Researcher: What surface does this minibinder cover on its target, a DUF596 domain-containing protein from Enterobacterales?

The target sequence is: MEKTLHFDEIIGDAKGLWLSGLFGSIVSWNPNKCFYEHRGIFFSMIKELLEKQIIRFCSPDDPLGKNIPYWNANSQEIVNHLEQYWPENAKAEDDDDLNFYFYEMPAILWMDGSGKYVGS

The 69-residue starting binder is: MDPEAIKREFQKDVAKAEQLQAHRGLTKDPELIAMIGKLKGNLAQPGLTLAELNQYRRDLAAIFKKIKS

Predicted starting complex, target first:
């Protein structure tokens, strides 16, 4: 798929990492694309990963997963929330608000070889 | 999941936290100095487990929250 160029390579580098690690992997594999395009790939890949059940997220009410096991929402609802809080003034990967965003959003959880989701 | 890759990414995120700390004028905050120093020491260890790395991710999130507050 055009929007998921280097999908397997990006996931290979990002698996087990935080959201900032996924975004960084997208940037690394798409060096000739602009920040706006990296953002687009980021949300598109999250939606695909959720639909393929490769990832889940912690709930916004418990973003580190201390009490609530998973964000019980469909892929579009999750992506809409993540997009809503994206800092509108961010223009580069090193933006201060973007780096706070990656640690304020609910934790990403990656499916392991046993079918369990880990990462929180 | 590769624990060494996760460790390297967390070390990069600690560097980002230090940059944010400096941008907010908090380089002399003793609690942040202690939190960051402890996490750096923990991440320098060989043979970290995924369970340890999950705890260090939570510690890193607490650092970012402290810098923002």
């Amino acid at each position: 798929m055009e929007k998921t160029l280097h999908f397997d390579e990006i996931i290979g580098d990002a698996k087990g990492l935080w959201l900032s690690g996924l975004f960084g992997s997208i940037v690394s594999w798409n060096p000739n694309k602009c920040f706006y395009e990296h953002r687009g790939i980021f949300f598109s890949m999250i939606k695909e990963l959720l639909e393929k059940q490769i990832i889940r997220f912690c709930s916004p009410d418990d973003p580190l997963g201390k009490n609530i096991p998973y964000w019980n929402a469909n892929s579009q609802e999750i992506v809409n929330h993540l997009e809503q809080y994206w800092p509108e003034n961010a223009k580069a990967e090193d933006d201060d608000d973007l780096n706070f965003y990656f640690y304020e959003m609910p934790a990403i959880l990656w499916m392991d070889g046993s079918g369990k989701y880990v990462g929180s | 999941m590769d624990p060494e890759a996760i460790k390297r990414e967390f070390q990069k995120d600690v560097a980002k936290a230090e940059q944010l700390q400096a941008h907010r004028g908090l380089t002399k905050d003793p609690e942040l100095i202690a939190m960051i120093g402890k996490l750096k020491g923990n991440l320098a260890q060989p043979g970290l487990t995924l369970a340890e790395l999950n705890q260090y991710r939570r510690d890193l999130a607490a650092i970012f929250k402290k810098i923002k507050s």

Modeller: It covers a helical patch where the target's aromatic F100 and Y103 lie beside acidic D96 and E104, plus a loop bearing L17 and W18. The binder's first and third helices make most of the contacts. All structures and outcomes here come from comparing computed models, not from measurement. Each variant is judged against the reference, meaning the best design so far.

Researcher: Does H23R help, hurt or make no difference?

Modeller: It is predicted to hurt. H23, in the binder's first helix, rests against target D96 and hydrogen-bonds to it. Arginine could in principle pair with that acid, yet the variant has no reliable bound position. Histidine's compact shape may matter more than charge.

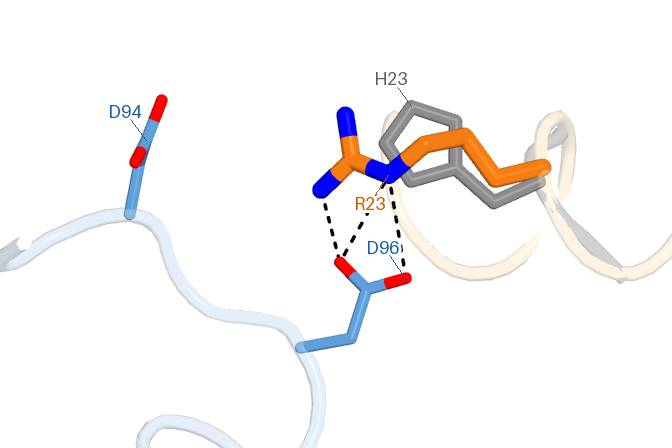
H23R near target D94 and D96, with the old side chain gray, the new one orange and target residues blue. Each close-up shows one of several predicted models, with close polar atoms joined by dashes; the description keeps to bonds found in a majority of the models.

Researcher: How would binding shift with K68F?

Modeller: It would likely weaken, by the prediction. K68, in the binder's third helix, lies against target F100 and forms a salt bridge with E104. Phenylalanine cannot keep that charge pair, which may be why the binder's placement becomes uncertain.

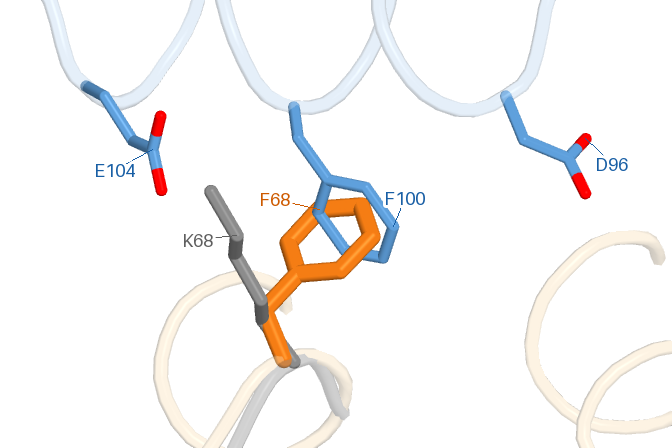
K68F, overlaid on the reference pose, with target D96, F100 and E104.

Researcher: Does H23Y strengthen or weaken the complex?

Modeller: It weakens the modelled complex, leaving no dependable pose. Tyrosine keeps a ring but carries its polar group farther out, so it probably cannot reproduce histidine's hydrogen bond to target D96.

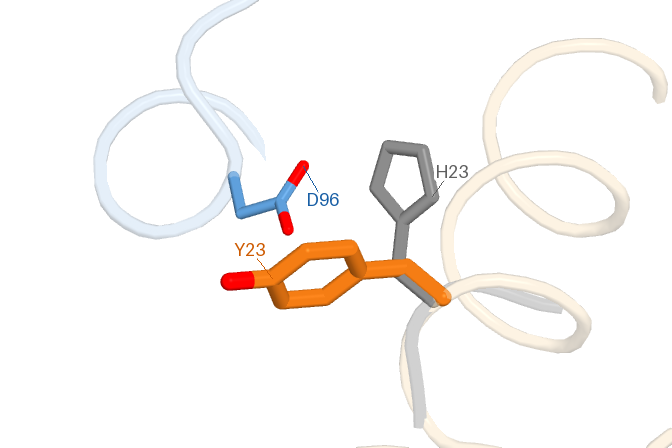
H23Y, overlaid on the reference pose, beside target D96.

Researcher: Does the E9D/R57V variant lose affinity?

Modeller: Yes, predicted affinity is lost. In the reference, first-helix E9 touches target L17, and third-helix R57 reaches target W18 and S120. Both replacements shorten the side chain, but without a trustworthy pose, this pair cannot show which is responsible.

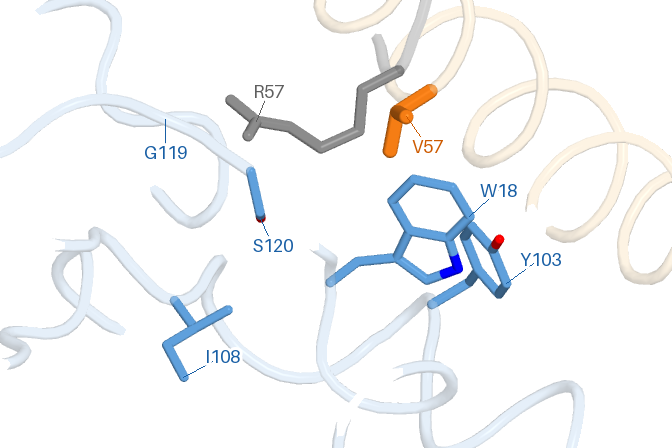
R57V with target W18, Y103 and S120.

Researcher: How do you rate R58L?

Modeller: About neutral in the prediction. R58, on the third helix, only grazes target L64, whereas leucine settles against it. That nonpolar contact brings no clear benefit, so the starting design remains the reference.

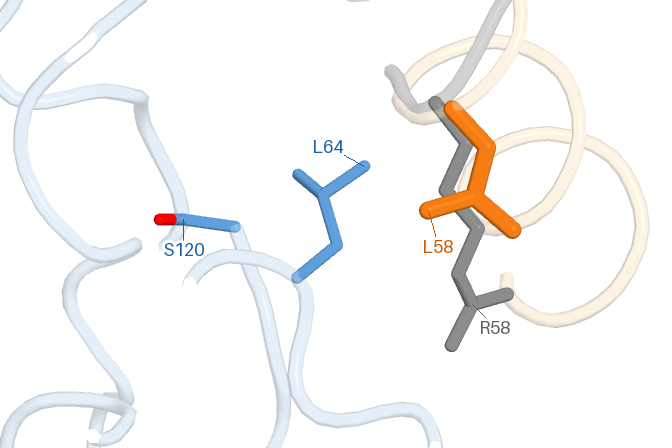
R58L with target L64 and S120.

Researcher: What would R24M/R57S do to binding?

Modeller: Binding is expected to weaken. First-helix R24 lies against target F100, while binder R57 meets target W18 and S120. The variant removes both positive charges and most of the reach at 57, and no clear docking emerges. Either replacement could be the cause.

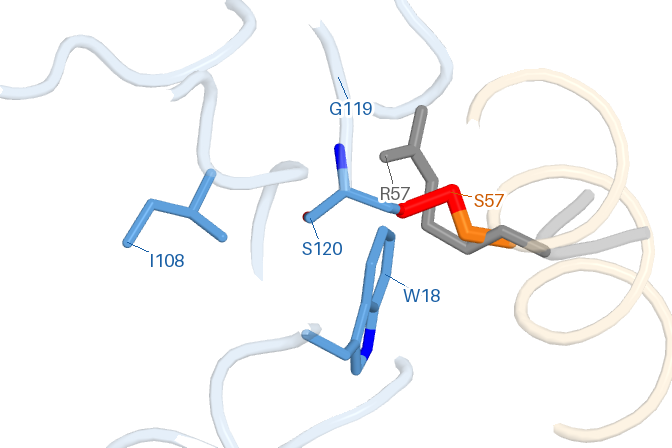
R57S with target W18, G119 and S120.

Researcher: Is the complex stronger or weaker with L20A?

Modeller: Much stronger in the prediction, and this variant becomes the reference. Alanine, in the first helix, touches target D96 and F100 as leucine does. Around it, binder K16 gains contact with target N99, binder Q19 hydrogen-bonds to the backbone of target D94, and binder A61 meets target Y103. Binder M1 loses target G16 and V118, and R57 no longer rests against target S120. Leucine is plausibly too bulky here, and trimming it lets the helix seat more closely.

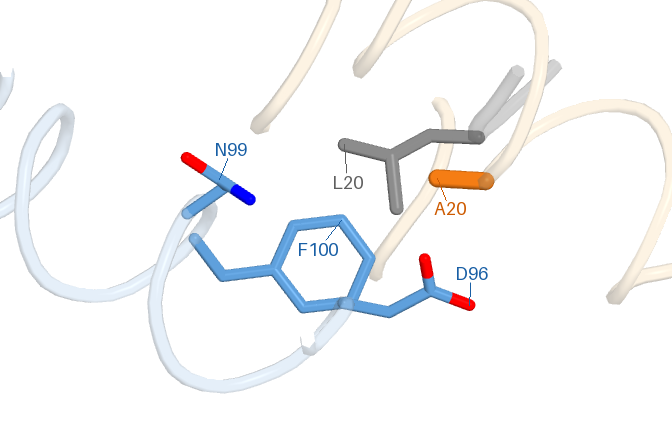
L20A with target D96, N99 and F100.

Researcher: Does F64A cost affinity?

Modeller: Yes, the predicted loss is large. F64 extends from the third helix onto target N99, F100 and Y103. Alanine probably leaves a gap over this aromatic patch, and the binder can no longer be placed reliably.

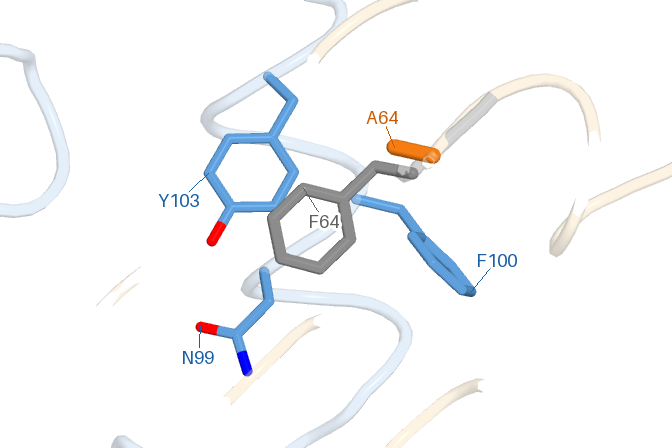
F64A with target N99, F100 and Y103.

Researcher: Is I6L/K68Y helpful, harmful or neutral?

Modeller: Very harmful, as computed. First-helix I6 sits against target L17 and W18, and leucine changes its branching. Tyrosine at 68 removes the charge that pairs with target E104. The pose is uncertain, and although the result echoes K68F, I6L may contribute.

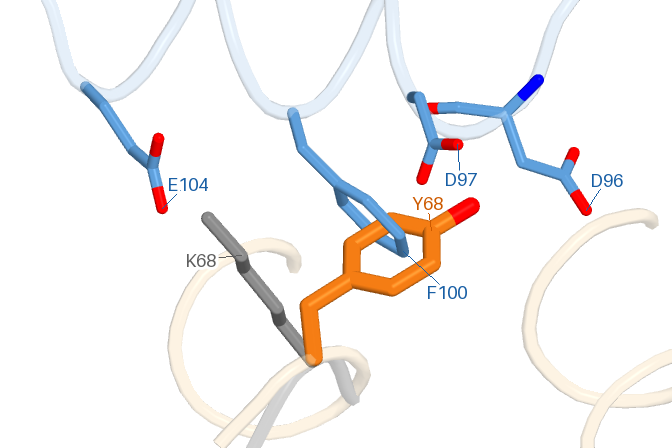
K68Y, overlaid on the reference pose, with target D96, F100 and E104.

Researcher: How would binding respond to E9L/D13Y?

Modeller: It is predicted to weaken sharply, with no convincing bound arrangement. Binder D13, in the first helix, hydrogen-bonds to target S20 and Y103, and a bulky tyrosine may not fit between those hydroxyls. Leucine also removes the charge at 9, beside target L17, so the effects cannot be separated.

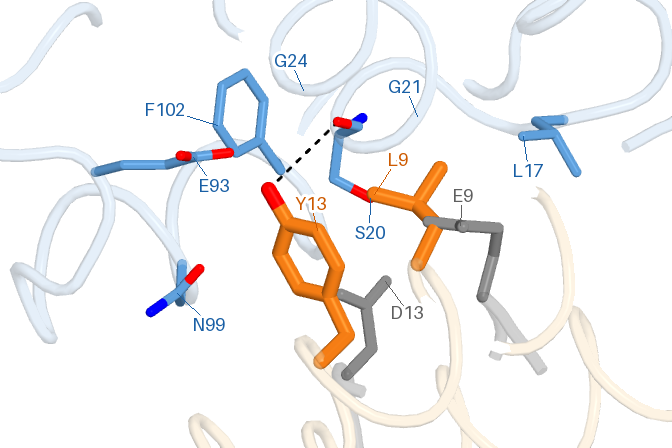
E9L/D13Y with target L17, S20, G21 and N99.

Researcher: Does E9Q strengthen or weaken the complex?

Modeller: It strengthens the modelled complex and joins L20A in the reference. Glutamate touches only target L17, while glutamine also meets W18 and G21 and hydrogen-bonds to S20. Binder D13 gains a hydrogen bond to target W18, and binder K16 a salt bridge with target E93. A neutral amide of the same length, able to donate hydrogen bonds as well as accept them, seems to suit this spot.

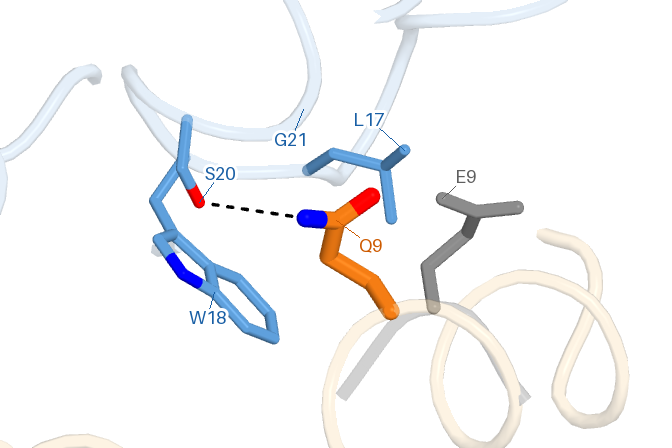
E9Q with target L17, W18, S20 and G21.

Researcher: Does Q9D/R57Y lose affinity?

Modeller: Yes, predicted affinity falls. Aspartate keeps only the contact with target L17, and binder D13 loses its bond to target W18. Tyrosine at 57 gives up arginine's hydrogen bond to the target S120 backbone but lies against W18, L64 and Y103. New contacts from binder M1 to target V118 and binder N54 to target S120 apparently do not compensate.

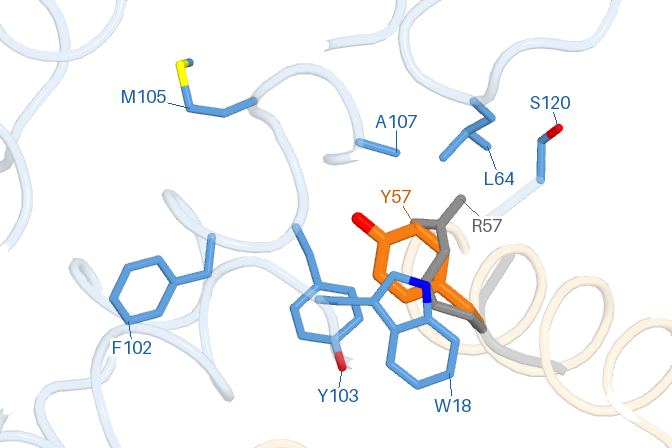
R57Y in the paired variant, with target W18, L64, Y103 and S120.

Researcher: How does R57Y rate alone?

Modeller: Roughly neutral in the model, so the reference keeps arginine. The ring touches target W18, L64, Y103 and A107, perhaps offsetting the lost backbone hydrogen bond. This points to Q9D as the liability in the pair.

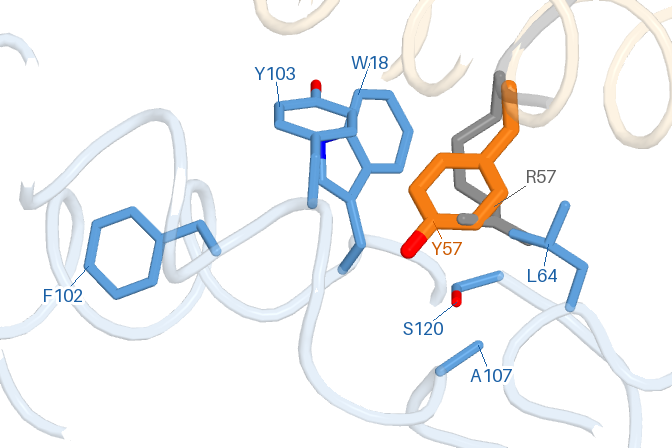
R57Y with target W18, L64, Y103 and A107.

Researcher: How would binding shift with Q9D alone?

Modeller: It is expected to weaken. Aspartate retains target L17 but loses W18, G21 and the hydrogen bond to S20, and binder D13 again loses its bond to target W18. Binder I6 picks up target G16, but in this setting the shorter, charged side chain seems a poor substitute for glutamine.

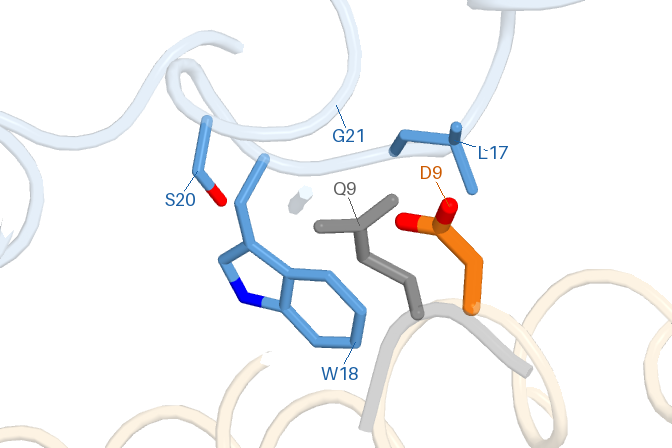
Q9D with target L17, W18, S20 and G21.

Researcher: Does A20V/H23E make the complex stronger or weaker?

Modeller: Far weaker by prediction, with no settled pose. Valine adds branched bulk where alanine meets target D96 and F100. Glutamate replaces histidine's hydrogen bond with a negative charge facing target D96. Crowding and repulsion are both plausible, though neither is isolated.

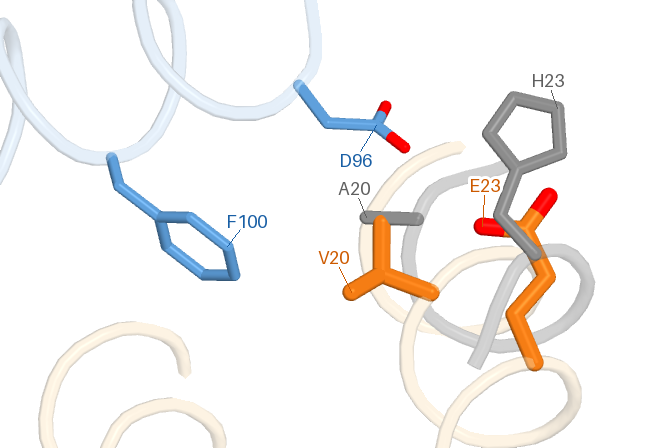
A20V/H23E with target D96 and F100.

Researcher: Does the Q9Y variant give up affinity?

Modeller: Yes, a great deal of predicted affinity. Tyrosine still touches target L17, but glutamine's contacts with W18 and G21 and its hydrogen bond to S20 disappear. The ring may be too large to tuck into that space.

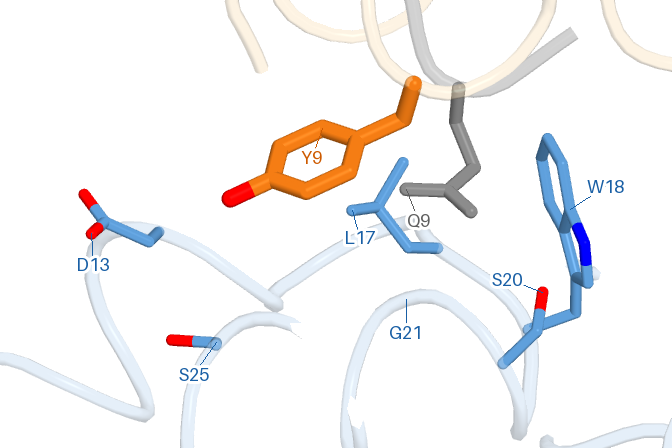
Q9Y with target L17, W18, S20 and G21.

Researcher: Does Q9D/F10L help, hurt or change nothing?

Modeller: It is predicted to help, and both replacements enter the reference. D9 again touches only target L17. Its first-helix neighbor F10 rests on target W18, whereas L10 merely brushes target Y103. Binder I6 and D13 lose their interactions with target W18, while binder M1 gains target K15, W110 and V118. Since Q9D alone hurts, F10L makes the difference in this background, although its effect without D9 is unknown. Removing the ring may let the binder's N-terminus settle differently, but the contacts do not fully explain the gain.

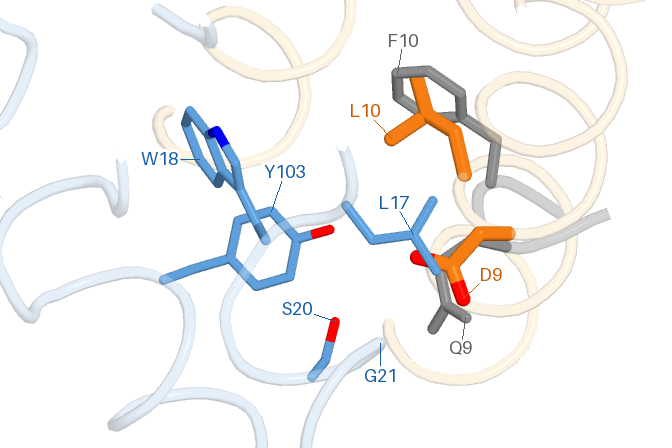
Q9D/F10L with target L17, W18, S20 and Y103.

Researcher: What happens to binding with R57N/R58I?

Modeller: The model suggests it weakens, so the reference stands. Asparagine still touches target W18 but lacks the hydrogen bond that R57 now makes to the target G16 backbone. Isoleucine at 58 keeps contact with target L64, and binder N54 loses target S120. Shorter reach at 57 may be responsible, but R58I cannot be excluded.

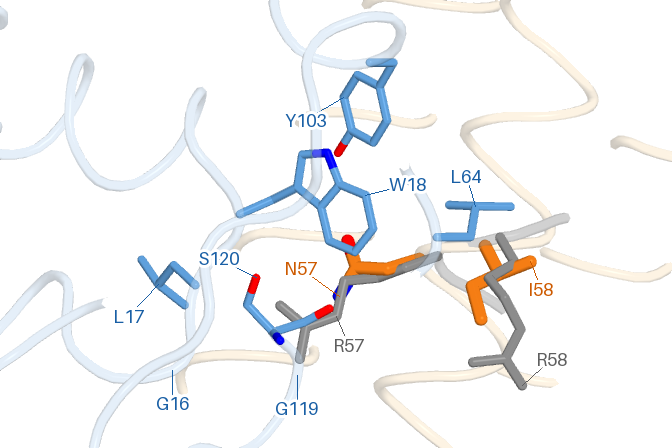
R57N/R58I with target G16, W18, L64 and S120.

Researcher: Which design ranks highest overall?

Modeller: The one carrying E9D/F10L/L20A relative to the start. It ranks far above the starting design, and its interface is predicted with confidence.

Its sequence is: MDPEAIKRDLQKDVAKAEQAQAHRGLTKDPELIAMIGKLKGNLAQPGLTLAELNQYRRDLAAIFKKIKS

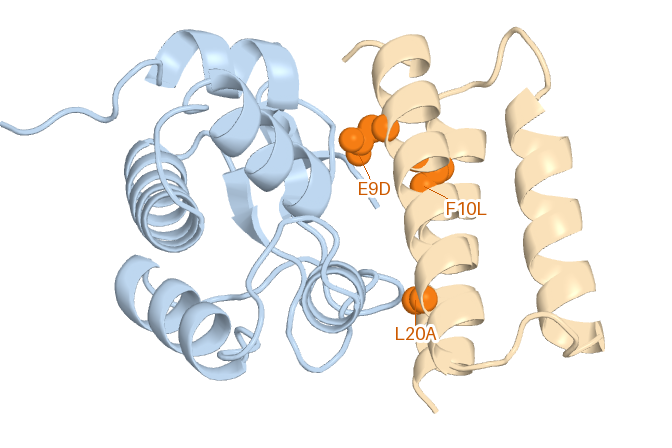
The whole final complex, with the target pale blue, the binder pale orange and the E9D/F10L/L20A side chains as orange spheres.

Researcher: What does this target want from a binder?

Modeller: Over the helical patch, the predictions favor a small side chain at binder position 20, against target D96 and F100, and a large aromatic one at 64, across target F100 and Y103. They favor histidine at 23 to hydrogen-bond with target D96 and lysine at 68 to pair with target E104. Aspartate at 13, bonding to target S20 and Y103, looks worth keeping, though it is only replaced as part of a pair.

Along the target's L17 and W18 loop, binder positions 9 and 10 are best chosen together: glutamine leads beside F10, but aspartate with L10 ranks higher still. Position 57 accepts arginine or tyrosine against target W18, while shorter residues there appear only in pairs that rank lower. The predictions disfavor bulk at 20, loss of the ring at 64, arginine or tyrosine at 23, aromatics at 68 and tyrosine at 9.